# Mutating a minibinder against an Aliidiomarina TIGR02444 family protein

The target was a TIGR02444 family protein from Aliidiomarina.

Target sequence: MAGTKRDSTSAAKRGLSYQTLWQAALQIYQEPGMQARLIAAQDNAGDNVNLALLQIYLQRQGNALSEAQFSQLAASLQPFSAQHTGQLRKLRRELLASEALDEKSRQQLKEHLLAAELTLEAVEQRLLVDLYNQL

Starting binder sequence: ESIFDRLYRIIQRVADDIGSRRSEFLFDFYYFLKKNGSFNSRDFRFFFRIIIYFFSDDDDGYSRFFEDRPDVFREFISLYSEVAN

Here is the predicted structure of the unmutated complex.
């Protein structure tokens, strides 16, 4: 964050900080009707909520992504999500349905795999900000 | 003990780490979700994302939360596992 950000240049160009986005996203997510809007407008991929929140934030700043830019970010995120986060989630669901697992093992695996999925989602969120700043 | 009571305690346990201003935002968000009457898997993931962003001014908030408060991290994951899928 500190070493890669330039105050004057970033203010004139894409210099979105991770902290700025998520402070704004918290406020946006709490607005009346916003949760329903995000759910209605998005697939079940958690990353789409982040991109939707980014676009709302940018629209309010007068810097909305064009349709092409929005699609470019979505397309850049989708392979990582599909190839890693999505596959891990699929494995979790298939593995946890196995009758070979006792209940203690099932719960431990569920927690470990959910934690791993959260890790990958955090990577995807960082990737989104980086990709936006590179447009 | 309800999901809401457990989540409230998670916020209390990280409050010193993230500071009073950020913990107030998390409590406001908690009360917003409680007023809606339910927590789903997406709400937990969004809540988690906010916690990790508040845990550090750098990009390492996930690592900081996991390493500095592994007991709270485990409690969050345990709670999340009750509603995931």
């Amino acid at each position: 964050m500190a070493g890669t950000k330039r105050d004057s240049t970033s203010a004139a160009k894409r210099g979105l900080s991770y902290q700025t986005l998520w402070q704004a996203a918290l406020q946006i997510y709490q607005e009346p009707g916003m949760q329903a809007r995000l759910i209605a407008a998005q697939d079940n991929a958690g990353d789409n909520v982040n991109l939707a929140l980014l676009q709302i934030y940018l629209q309010r700043q007068g810097n909305a992504l064009s349709e092409a830019q929005f699609s470019q970010l979505a397309a850049s995120l989708q392979p990582f999500s599909a190839q890693h986060t999505g596959q891990l989630r699929k494995l979790r669901r298939e593995l946890l349905a196995s009758e070979a697992l006792d209940e203690k093992s099932r719960q431990q695996l569920k927690e470990h795999l959910l934690a791993a999925e959260l890790t990958l989602e955090a990577v995807e969120q960082r990737l989104l900000v980086d990709l936006y700043n590179q447009l | 003990e309800s999901i809401f009571d457990r989540l409230y305690r998670i916020i209390q346990r990280v409050a010193d780490d993230i500071g009073s201003r950020r913990s107030e935002f998390l409590f406001d968000f908690y009360y917003f979700l409680k007023k809606n009457g339910s927590f789903n898997s997406r709400d937990f993931r969004f809540f988690f994302r906010i916690i990790i962003y508040f845990f550090s001014d750098d990009d390492d908030g996930y690592s900081r939360f996991f390493e500095d408060r592994p007991d709270v991290f485990r409690e969050f994951i345990s709670l999340y596992s009750e509603v995931a899928n």

All structures were generated computationally, and effects on binding were predicted from them rather than measured.

## Step 1: Asp43Ser

With Asp43Ser in helix 3, the binder's predicted affinity held steady. Aspartate had hydrogen-bonded to target Tyr29, which serine only grazed, while binder Arg49 gained contact with target Trp22. The bond appeared dispensable, and the starting sequence remained the working design.

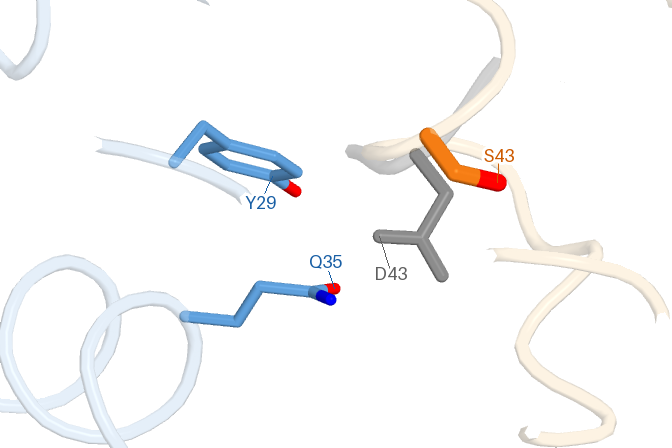
Asp43Ser beside target Tyr29 and Gln35, with the old side chain gray, the new one orange and target residues blue. Only one of the repeated predictions is pictured each time, with dashes for its possible hydrogen bonds; a bond that most other predictions lack is treated as absent in the text.

## Step 2: Phe29Ala

In silico, Phe29Ala lowered affinity and was discarded. This helix 2 ring had covered target Leu26, Tyr29 and Gln30, whereas alanine reached only Leu26. A new salt bridge from binder Arg42 to target Asp43 apparently could not compensate.

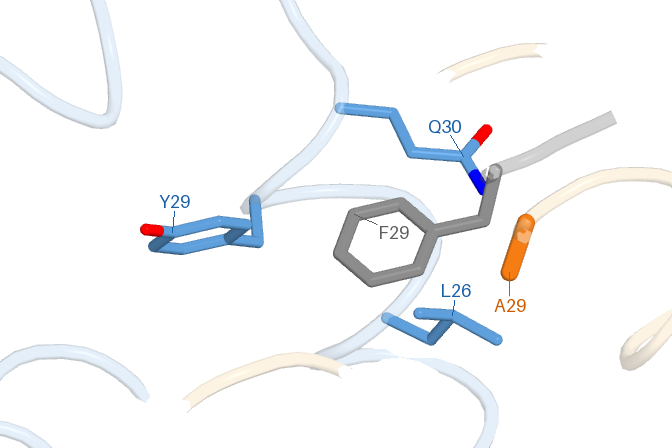
Phe29Ala with target Leu26, Tyr29 and Gln30.

## Step 3: Phe48Leu/Ser81Leu

The Phe48Leu/Ser81Leu variant was severely impaired in predicted binding and was rejected. Binder Leu48 preserved contact with target Leu118. In helix 4, Leu81 traded serine's hydrogen bonds with target Gln107 and Lys110 for packing against Lys110, Glu111 and Leu114, and binder Tyr62 and Ile77 also lost contacts. The missing bonds may have mattered, but neither mutation was tested alone.

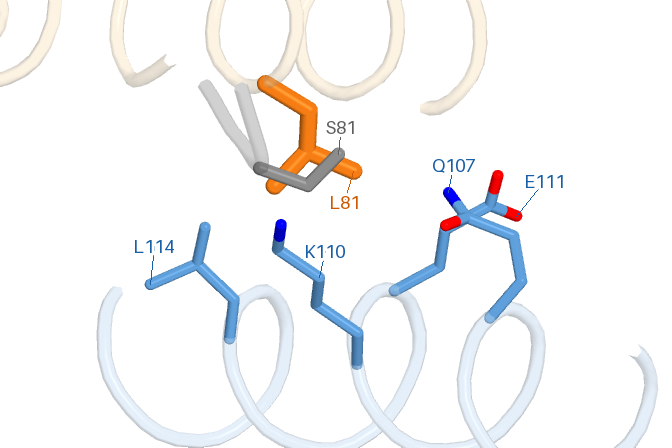
Ser81Leu with target Gln107, Lys110, Glu111 and Leu114.

## Step 4: Ala84Arg

Ala84Arg modified the binder's C-terminal loop, and computed affinity held steady. Arginine retained contact with target Leu114 and added a backbone hydrogen bond to Lys110, but lay near target Arg89, Arg92 and Arg93. Repulsion may have cancelled any gain, and alanine stayed.

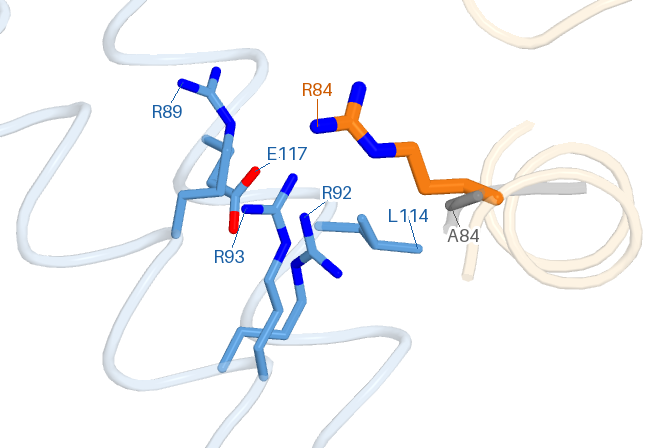
Ala84Arg with target Arg89, Arg92, Arg93 and Leu114.

## Step 5: Tyr53Phe

Tyr53Phe was evaluated next, giving a binder predicted to be about as tight as the working design. The helix 3 ring still lay against target Tyr18, Trp22 and Gln125, so the lost hydrogen bond to Gln125 probably contributed little. Tyrosine was retained.

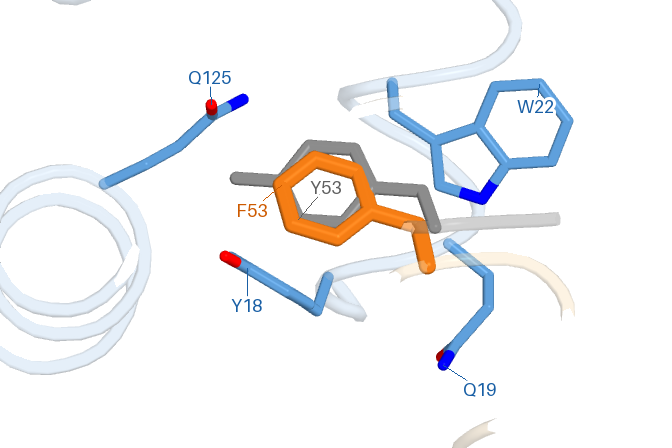
Tyr53Phe with target Tyr18, Trp22 and Gln125.

## Step 6: Phe29Ile

The binder carrying Phe29Ile underperformed the working design in modelled binding and was dropped. Like alanine, isoleucine met target Leu26 but missed Tyr29 and Gln30. Hydrophobicity alone thus seemed insufficient without the reach of a broad ring.

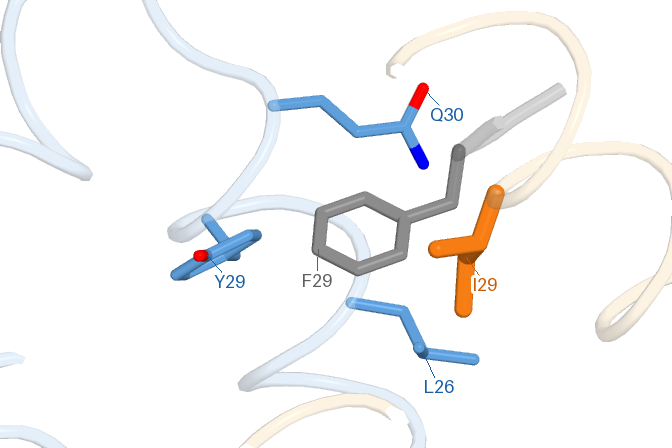
Phe29Ile with target Leu26, Tyr29 and Gln30.

## Step 7: Phe46Ile/Ile77Phe

With Phe46Ile/Ile77Phe, predicted affinity fell sharply, and the pair was rejected. Binder Phe46 had nestled among target Trp22, Ala25, Leu26, Tyr29 and Leu53, and binder Ile77 against target Glu111 and Ala115. The variant could not be placed reliably on the target, leaving no new contacts to interpret and no way to apportion blame.

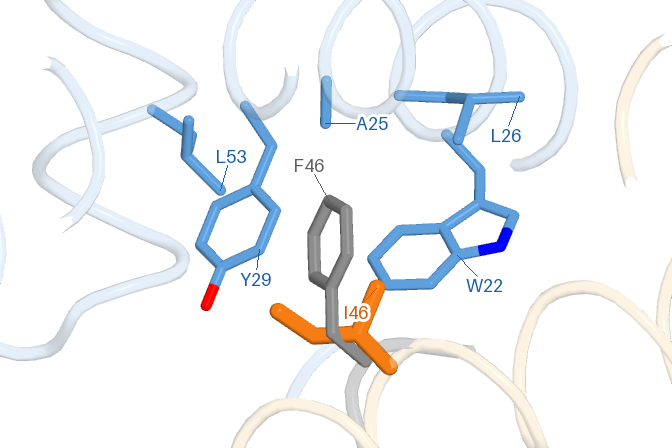
Phe46Ile with target Trp22, Ala25, Leu26, Tyr29 and Leu53.

## Step 8: Ile50Gln/Ile52Phe

In silico, Ile50Gln/Ile52Phe raised affinity, and this helix 3 variant became the working design. Binder Gln50 kept contact with target Leu26 and added Trp22. Binder Ile52 had only skimmed target Ala122 and Gln125, whereas phenylalanine settled against Leu118, Thr119 and Ala122. Both longer side chains plausibly filled unused space, although their contributions were not separated.

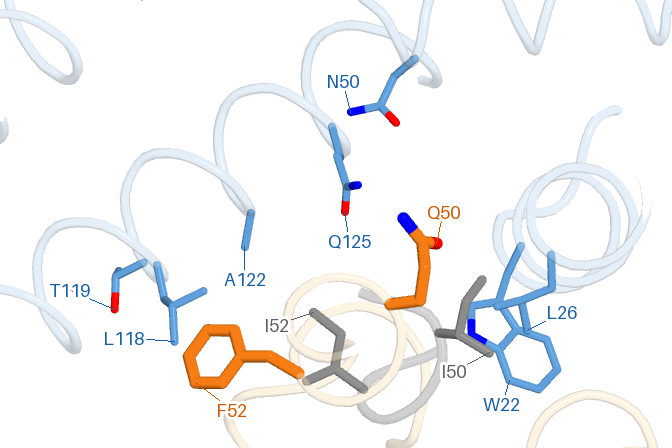
Ile50Gln/Ile52Phe with target Trp22, Leu26, Leu118, Thr119 and Ala122.

## Step 9: Phe46Asn

In predicted binding, the Phe46Asn variant was impaired, and it was set aside. The helix 3 phenylalanine had contacted target Ala25, Leu26, Tyr29 and Leu53, while asparagine scarcely reached Tyr29. A small polar amide seemed a poor match for this largely nonpolar pocket.

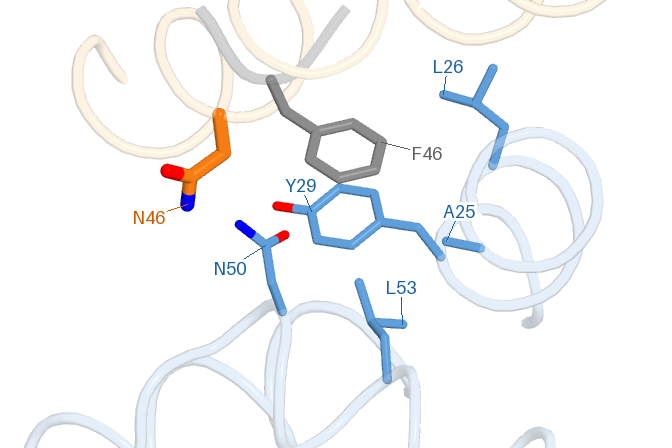
Phe46Asn with target Ala25, Leu26, Tyr29 and Leu53.

## Step 10: Asp57Ala

Asp57Ala altered the loop after helix 3, and computed affinity rose. Aspartate had made no lasting target contact, but alanine rested against target Tyr18. A methyl group probably suited that aromatic surface better than a carboxylate, which is costly to strip of water. The mutation joined Ile50Gln/Ile52Phe in the working design.

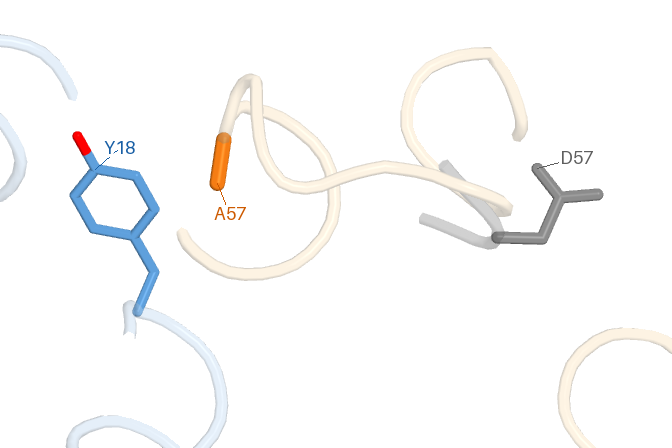
Asp57Ala beside target Tyr18, with the old binder laid onto the new pose.

## Step 11: Leu33Phe

Evaluation of Leu33Phe predicted a looser binder than the working design, so leucine stayed. This helix 2 position had lacked a stable target contact, and the ring merely brushed target Tyr29. Binder Arg22, Phe32 and Phe47 lost contacts, suggesting that the added bulk disturbed the fit elsewhere.

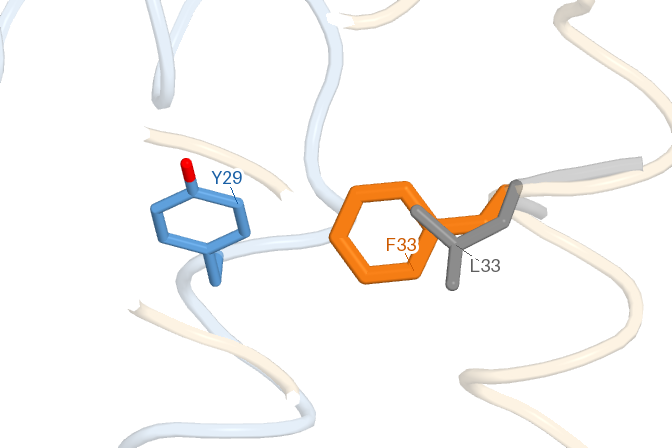
Leu33Phe with target Tyr29.

## Step 12: Asp59Arg

The binder carrying Asp59Arg roughly matched the working design in predicted binding and was not adopted. Aspartate had leaned on target Tyr18, whereas arginine found no consistent partner. Neither that contact nor the charge at this loop position seemed important.

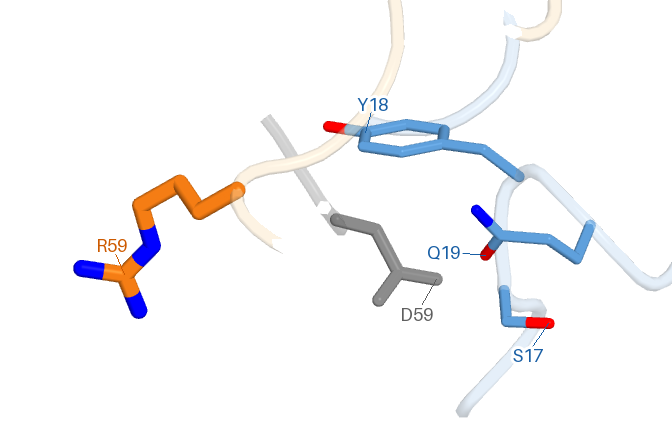
Asp59Arg with target Ser17, Tyr18 and Gln19.

## Step 13: Phe46Asn/Phe73Leu

When the binder carried Phe46Asn/Phe73Leu, its expected affinity fell steeply, and the pair was discarded. Asparagine kept target Tyr29 but gave up Ala25, Leu26 and Leu53. In helix 4, Phe73Leu removed only a marginal contact with target Ala115, making the vacated pocket the likelier cause.

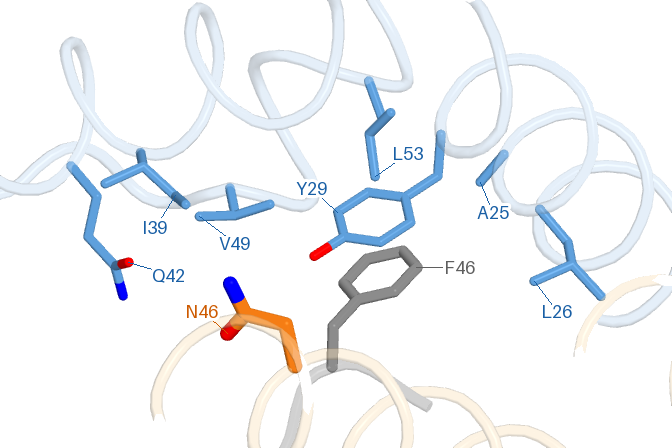
Phe46Asn with target Ala25, Leu26, Tyr29, Ile39 and Leu53.

## Step 14: Phe46Asn

In silico, Phe46Asn alone, now in the design containing Ala57, greatly lowered affinity and was again rejected. Asparagine hydrogen-bonded to target Tyr29, but this apparently could not replace the ring's nonpolar packing. Binder Arg22, Leu26 and Phe32 lost contacts too. A large penalty therefore did not require Phe73Leu.

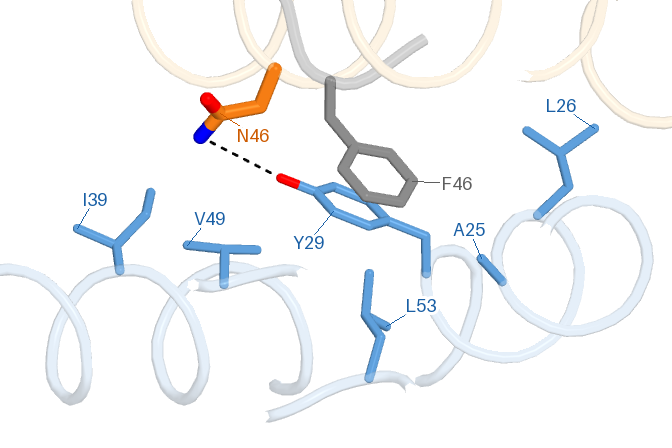
Phe46Asn with target Ala25, Leu26, Tyr29, Val49 and Leu53.

## Step 15: Ile77Ala

The Ile77Ala variant was badly impaired in modelled binding and was not kept. Isoleucine had lain against target Glu111 and Ala115, but alanine hardly reached Glu111, and the binder shifted on the target. The larger side chain probably helped to seat helix 4.

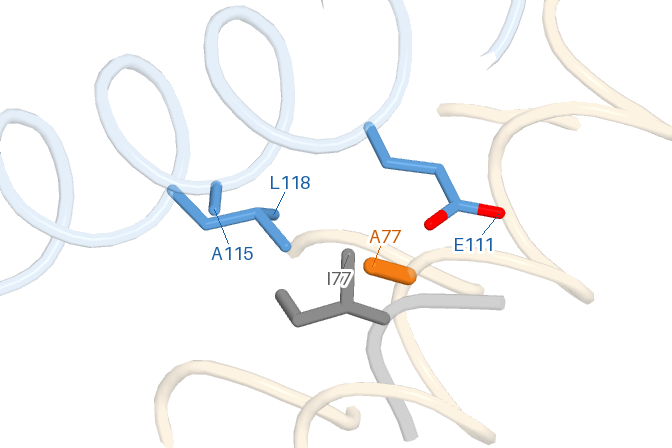
Ile77Ala with target Glu111, Ala115 and Leu118.

## Step 16: Ile3Lys/Phe25Val

The binder was modified through Ile3Lys/Phe25Val, and its predicted affinity fell. In helix 2, valine contacted target Leu26 in place of the ring's partners, Gln23 and Gln27. Binder position 3, in helix 1, had no persistent target contact before or after, so any effect of lysine was presumably indirect. Neither mutation was kept.

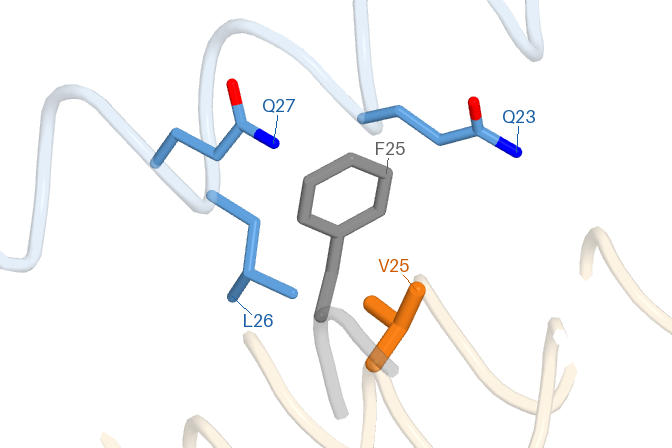
Phe25Val with target Gln23, Leu26 and Gln27.

## Step 17: Glu24Arg/Phe25Val

On evaluation, Glu24Arg/Phe25Val was predicted to bind about as tightly as the working design, which stayed unchanged. Binder position 24 remained out of steady contact, while Val25 met target Trp22, Gln23 and Leu26. Tolerance of valine here hinted that Ile3Lys had caused the preceding loss, although compensation by Glu24Arg remained possible.

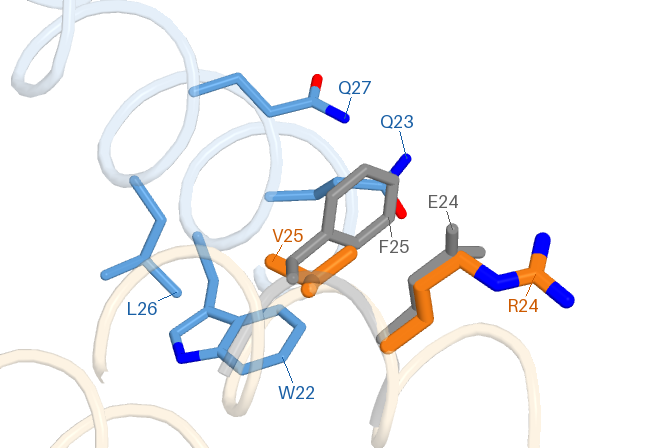
Glu24Arg/Phe25Val with target Trp22, Gln23, Leu26 and Gln27.

## Step 18: Phe47His

Carrying Phe47His, the binder fell far short of the working design in predicted binding, and phenylalanine stayed. The helix 3 side chain switched from target Leu26 to Tyr29, while binder Arg22, Leu26 and Phe29 lost contacts. The more polar ring may have unsettled the way helix 2 met the target.

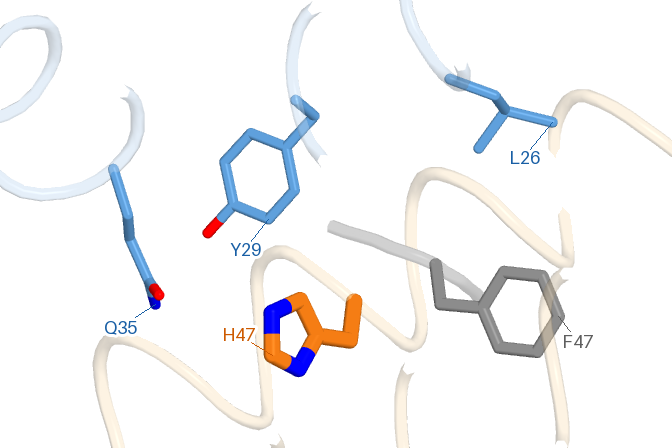
Phe47His with target Leu26, Tyr29 and Gln35.

## Step 19: Asp43Ser

With Asp43Ser in the updated binder, predicted affinity again held steady, and aspartate was retained. This time serine preserved both the hydrogen bond and the packing with target Tyr29. Either small polar residue seemed adequate.

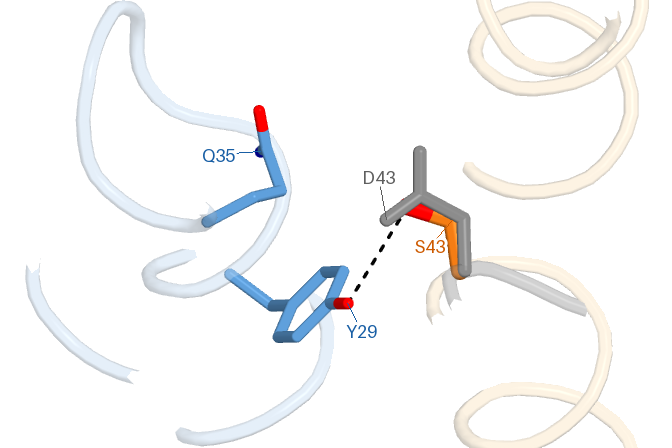
Asp43Ser with target Tyr29 and Gln35.

## The final design: Ile50Gln/Ile52Phe/Asp57Ala

The best design carried Ile50Gln/Ile52Phe/Asp57Ala. It was predicted to bind better than the starting sequence, and its interface was modelled with confidence.

Final binder sequence: ESIFDRLYRIIQRVADDIGSRRSEFLFDFYYFLKKNGSFNSRDFRFFFRQIFYFFSADDDGYSRFFEDRPDVFREFISLYSEVAN

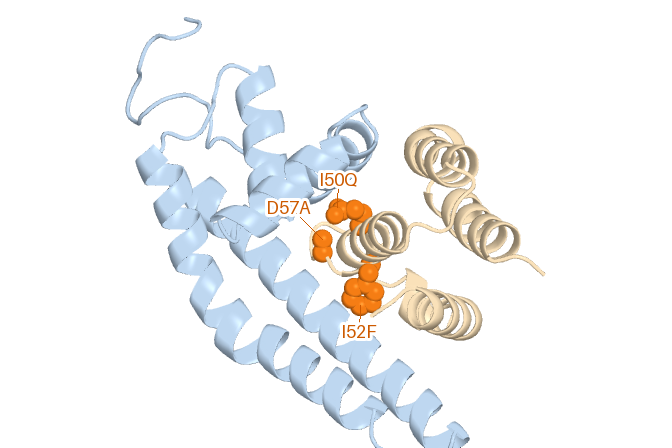
The final complex, with the target pale blue, the binder pale orange and the side chains changed from the start as orange spheres.

## What the target asked of a binder

The predictions favored phenylalanine at binder positions 29, 46 and 47, gathered around target Leu26 and Tyr29, and the bulk of isoleucine at position 77, against target Glu111 and Ala115. They also favored binder Gln50 and Phe52 as a pair, reaching target Trp22 and the surface around Leu118 and Ala122, and a small nonpolar residue at position 57, beside target Tyr18. Binder positions 43, 53, 59 and 84 tolerated the substitutions tried, without gain.

By the same predictions, the changes to avoid were smaller or more polar replacements for the three central rings, truncation at position 77 and added bulk at position 33. Binder Ile3, Phe48 and Ser81 also seemed best left alone, although that evidence came only from paired mutations.